Mutating a nanobody against a TrmB family transcriptional regulator

The starting design is a nanobody (VHH) of 117 residues that cannot be placed on its target with any confidence. That target is a TrmB family transcriptional regulator from Nitrososphaerota, or possibly one domain of it. All structures and changes in binding described here are computed, and none has been checked by measurement.

Target sequence: MRPEVRRCLISEVCLTPEQADVYLLVNVEGRMDAAGMAARLGITSEDARRLADSLVNLGGFIEYDQTRYEAMHPRFTAVNMYRRACERRGVPFGRNKDVDNIGVELERPYEDARTNMASRGSR

Starting design: QLQLVESGGGLVQAGGSMRLSCAASGSVSDGFAGWHRQAPGKQRELVAAIIGEYTDYDDSVKGRFTISRDNTKNTVYLQMNSLKVEDTAVYYCARQKEVGGGQKYYWGQGTQVTVSS

Residues are numbered sequentially along each chain, not by an antibody scheme. Each variant is made from, and compared with, the parent sequence, meaning the best design so far.

1. Should Q96E and G102D be adopted, the target is predicted to be held more tightly. With these CDR3 mutations the binder takes up a defined position. Its Glu96 hydrogen bonds to target Asn80 and forms a salt bridge with Arg83, while its Asp102 rests against target Asn57. Pairing an acid with arginine plausibly anchors the loop, although this variant cannot separate the two mutations. Both are carried forward.

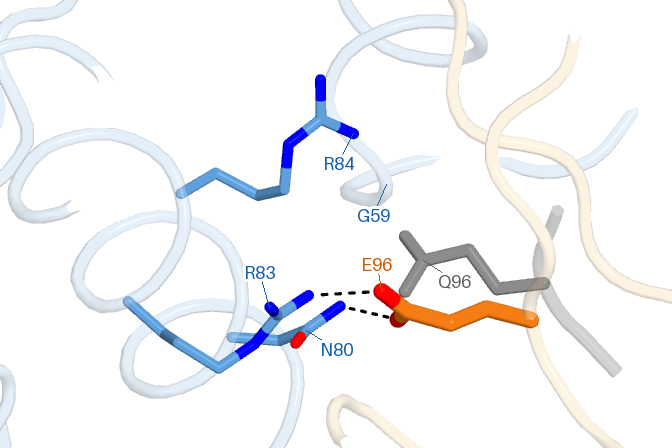
Q96E, with the old side chain in gray, the new one in orange, and target Gly59, Asn80, Arg83 and Arg84 in blue. The close-ups each come from a single predicted structure, whose polar contacts are dashed; the discussion ignores those that don't recur across predictions.

2. F32Y with I51F is expected to render the binder far less potent than the parent sequence. In the parent, Phe32 of CDR1 touches target Phe76, and Ile51 of CDR2 lies against Phe76, Val79, Asn80 and Arg83 on a target helix. The variant has no reliable placement. A rigid ring at binder position 51 may crowd that helix, but either mutation could contribute.

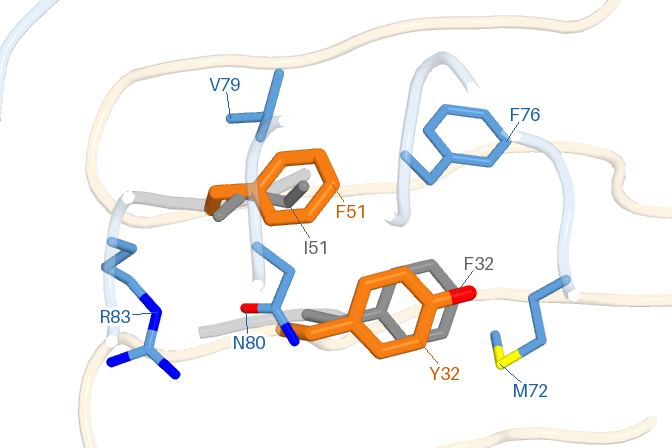
I51F and F32Y beside target Met72, Phe76, Val79, Asn80 and Arg83.

3. If I51W and D56L are made, the binder is predicted to bind much worse. Tryptophan brings a bulky double ring to where Ile51 meets the target helix, and leucine cannot reproduce the salt bridge from binder Asp56 to target Arg75. The modelled complex becomes uncertain, perhaps through crowding, the lost charge or both.

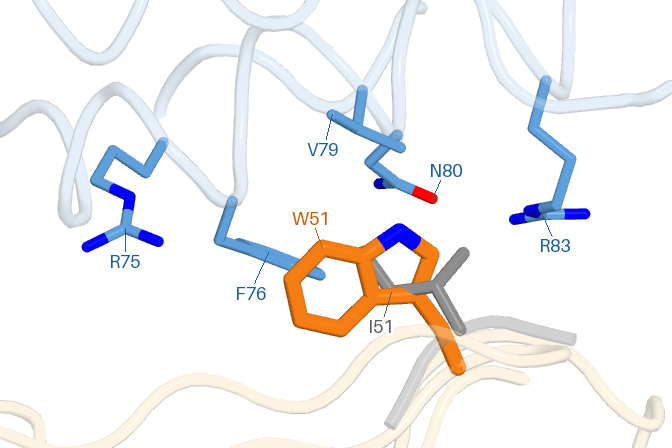
I51W with target Arg75, Phe76, Val79, Asn80 and Arg83.

4. What I51M produces is weaker predicted binding. Methionine is hydrophobic like isoleucine, but longer and more flexible. In this parent, exchanging the branched side chain that touches target Phe76 and Val79 leaves no dependable binding geometry, so there are no new contacts to explain the result.

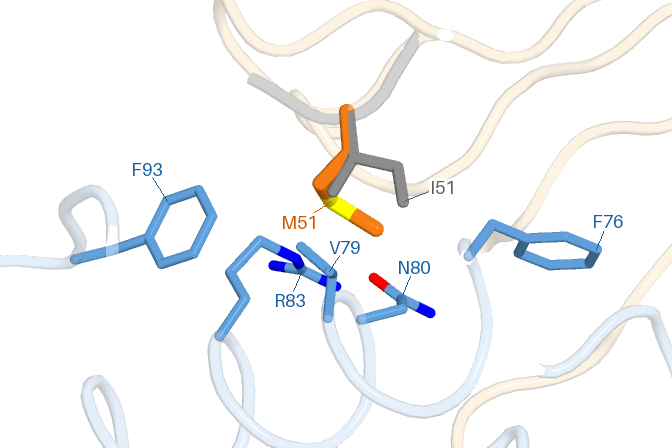
I51M laid onto the earlier design's pose, near target Phe76, Val79, Asn80, Arg83 and Phe93.

5. For the Q103A variant, predicted binding improves. Gln103 in CDR3 leans on target Arg84, whereas Ala103 makes a backbone-to-backbone hydrogen bond with target Asn57. The smaller side chain may let the main chain settle closer, apparently outweighing a new approach between like charges, binder Glu98 and target Glu87. Q103A joins the parent sequence.

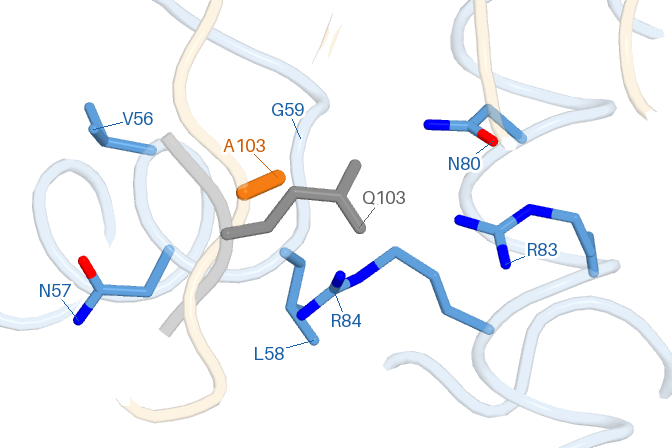
Q103A among target residues including Asn57, Asn80, Arg83 and Arg84.

6. Carrying G31D and Y57W, the binder is impaired in computed binding. Gly31 of CDR1 only grazes target Asn80 and Arg83, while Asp31 forms a salt bridge with Arg83. Trp57 in CDR2 keeps tyrosine's backbone hydrogen bond to target Arg75. Elsewhere, binder Trp107 reaches target Ile62, but binder Ile51 leaves target Phe93 and binder Gly101 loses its backbone hydrogen bond to target Arg84. An added salt bridge does not guarantee a net gain.

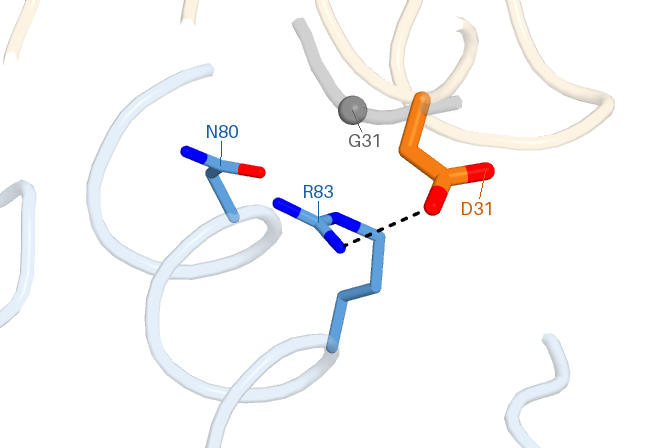
G31D next to target Asn80 and Arg83.

7. Should A49H and Y105M be adopted, the target is expected to be held more weakly. In CDR2, both Ala49 and His49 touch target Phe76. Tyr105 in CDR3 hydrogen bonds to the backbone of target Gly59 and lies against Gly59, Ile62 and Met72. Met105 contacts target Met72 and Phe76 but has no hydroxyl for that bond, a possible cost. Binder Leu46 and Tyr54 also part from target Phe76 and Val79, respectively.

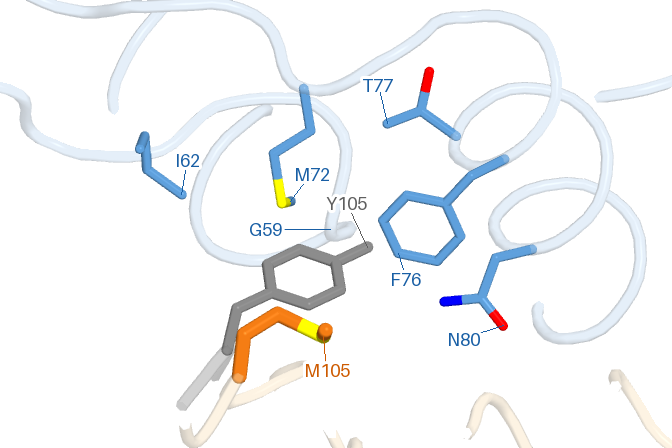
Y105M with target Gly59, Ile62, Met72, Phe76, Thr77 and Asn80.

8. Y54G with E96T is predicted to render the binder far less potent. Glycine removes the CDR2 ring that rests on target Val79 and Arg95. Threonine is uncharged and shorter than binder Glu96, which in this parent bonds to target Asn80 and pairs with both Arg83 and Arg84. With two likely anchors removed together, the binder has no trustworthy position.

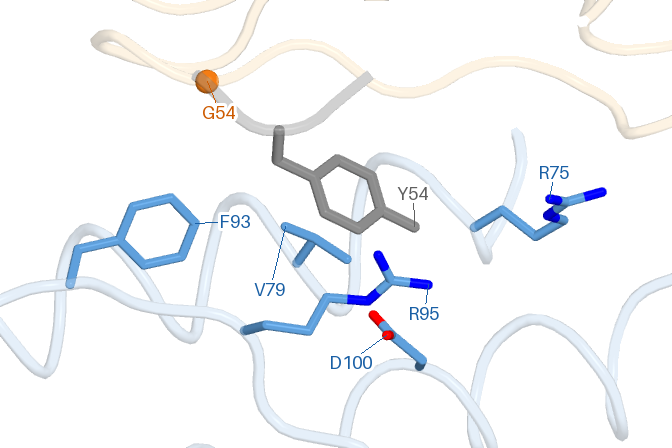
Y54G beside target Arg75, Val79, Phe93, Arg95 and Asp100.

9. If F32Y is made alone, the binder is expected to bind better. Both rings sit against target Phe76, so the contacts do not reveal what the hydroxyl adds. The result casts suspicion on I51F in variant 2, although the parent has since gained Ala103. F32Y is carried forward.

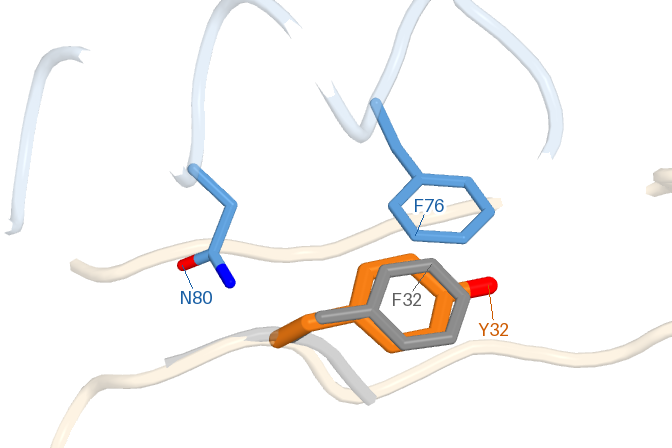
F32Y with target Phe76 and Asn80.

10. What D56E produces is weaker computed binding. Glu56 in CDR2 retains aspartate's salt bridge with target Arg75 and also presses against that residue. No lost contact explains the decline, but the longer side chain may pay more in strain or lost flexibility to reach the same partner.

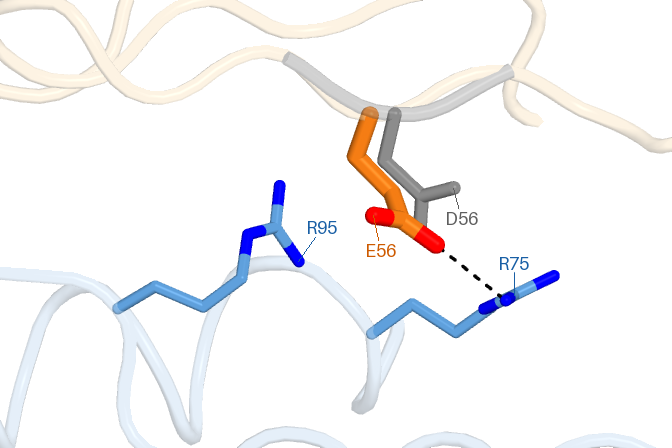
D56E near target Arg75 and Arg95.

11. For the variant with Y32W and E96Q, predicted binding deteriorates sharply. Binder Trp32 touches target Met72 and Asn80 in place of Phe76. Binder Gln96 keeps the hydrogen bond to target Asn80 but cannot form the salt bridges with Arg83 and Arg84. Binder Arg44 also loses a backbone hydrogen bond to target Arg114, and binder Ala103 leaves target Arg84. Separating the like charges of binder Lys62 and target Arg75 seemingly does not compensate.

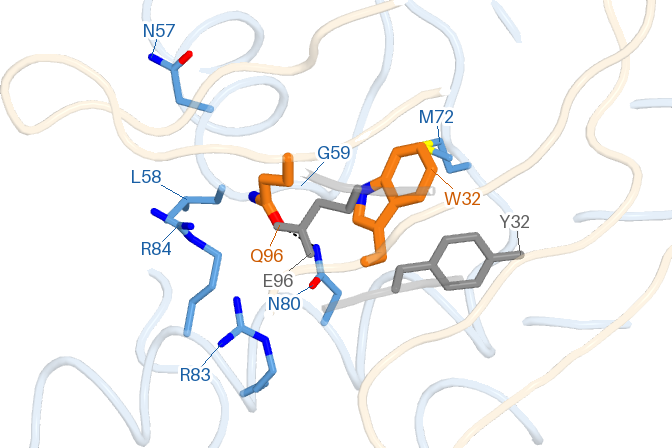
E96Q and Y32W among target residues including Met72, Asn80, Arg83 and Arg84.

12. Carrying E96Y, the binder is modelled as impaired in binding. Its Tyr96 hydrogen bonds to target Arg84 and the backbones of Asn57 and Gly59, and nestles against Leu58, Gly59, Asn80 and Arg84. Other contacts shift: binder Tyr54 gains a hydrogen bond to target Arg95, for example, while binder Ile51 leaves target Phe76. The new interactions appear to make up only partly for glutamate's salt bridges.

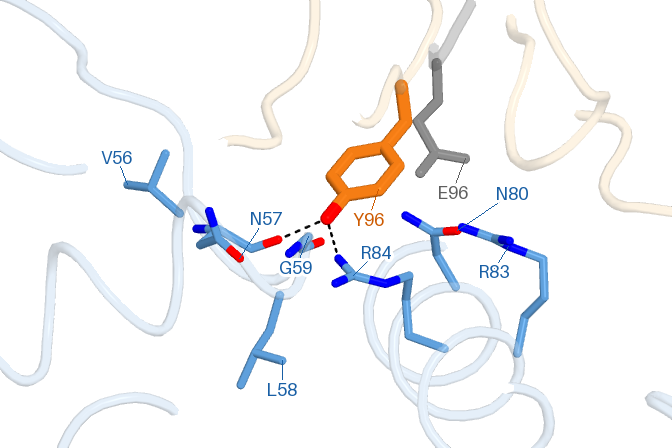
E96Y with target Asn57, Leu58, Gly59, Asn80, Arg83 and Arg84.

13. Should E96Q be adopted alone, the target is predicted to be held far more weakly. Glutamine has nearly the shape of glutamate and still bonds to target Asn80, but the salt bridges with Arg83 and Arg84 vanish. Binder Ile51 also leaves target Arg83, while binder Tyr105 reaches target Ile62. This reversion is the clearest evidence that the charge at position 96 matters, and it could account for variant 11.

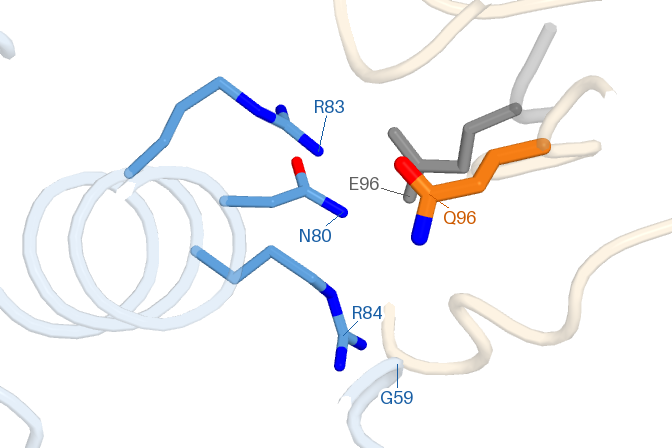
E96Q beside target Gly59, Asn80, Arg83 and Arg84.

14. Y32M with D102E is expected to render the binder much less potent. Its Met32 still touches target Phe76 and adds Asn80, its Glu102 meets target Asn57 as aspartate does, and its Ala49 gains contact with Phe76. These contacts do not explain so large a drop. Losing an aromatic partner for Phe76 is one possibility, but neither mutation is tested alone.

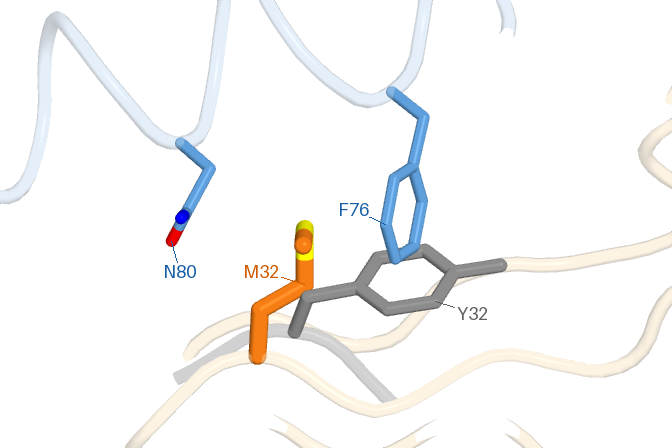
Y32M next to target Phe76 and Asn80.

15. If I51M and D102G are made, the binder is predicted to bind better. Its Met51 keeps isoleucine's contacts with target Phe76, Val79 and Asn80 but gives up Arg83 and Phe93. Its Gly102 only brushes target Asn57 and Arg84, where aspartate rests on Asn57. Binder His36 now meets target Phe76, binder Tyr54 hydrogen bonds to target Arg95, and binder Glu98 moves clear of target Glu87. Since I51M alone fares worse in variant 4, either D102G supplies the gain or methionine's effect depends on the surrounding sequence. Both mutations are kept.

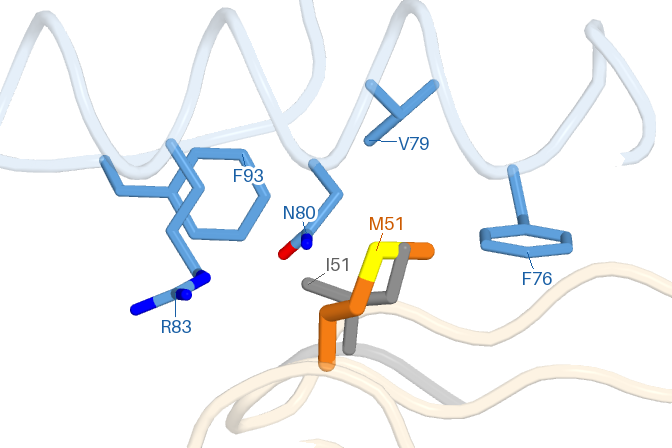
I51M with target Phe76, Val79, Asn80, Arg83 and Phe93.

16. What G31W produces is far weaker predicted binding. Where glycine hardly reaches the target, tryptophan hydrogen bonds to target Asn80 and lies against Asn80, Arg83 and Phe93. However, binder His36, Met51 and Tyr54 lose interactions with target Phe76, Asn80 and Arg95, respectively. The large ring may make room for itself by disturbing the wider interface.

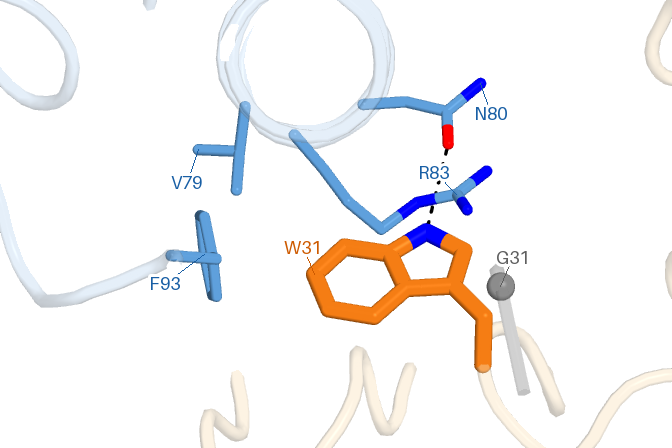
G31W near target Val79, Asn80, Arg83 and Phe93.

17. For the E96M variant, computed binding deteriorates greatly. Methionine touches target Arg84 but offers neither the salt bridges nor the hydrogen bond to Asn80. Binder His36, Tyr54 and Gly101 also lose interactions with target Phe76, Asp100 and Arg84, respectively. A nonpolar side chain seems poorly suited to this positively charged patch.

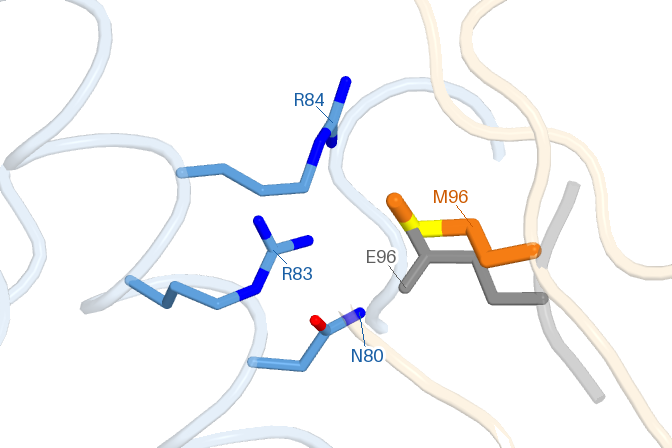
E96M beside target Asn80, Arg83 and Arg84.

The best design overall is variant 15, which differs from the start by F32Y, I51M, Q96E and Q103A, with position 102 back at glycine. It has a confidently modelled interface and is predicted to bind far better than the starting design.

Final design: QLQLVESGGGLVQAGGSMRLSCAASGSVSDGYAGWHRQAPGKQRELVAAIMGEYTDYDDSVKGRFTISRDNTKNTVYLQMNSLKVEDTAVYYCAREKEVGGGAKYYWGQGTQVTVSS

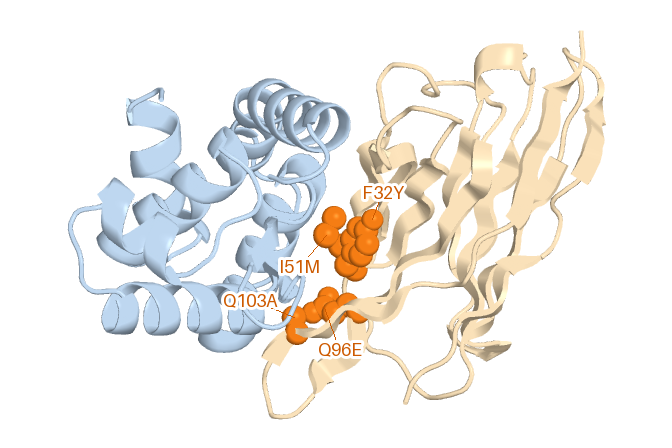
The whole final complex, with the target in pale blue, the binder in pale orange and the side chains that differ from the start as orange spheres.

Against this target, the predictions most clearly favor glutamate at binder position 96, facing target Asn80, Arg83 and Arg84. Every neutral replacement tried does worse. They also favor hydrophobic cover for target Phe76, supplied by binder Tyr32, Leu46, Met51 and Tyr105 alongside His36. Position 51 suits isoleucine or methionine, depending on the rest of the sequence.

Around that core, the favored binder has a short acid, Asp56, opposite target Arg75, and a small Ala103 whose backbone bonds to target Asn57. It keeps tyrosines at 54 and 105, which combine ring contacts with hydrogen bonds, although neither is tested alone. The predictions argue against variants with aromatic rings at 51, tryptophan or methionine at 32, or aspartate or tryptophan at 31, with the caution that all of these except G31W appear only in paired mutations.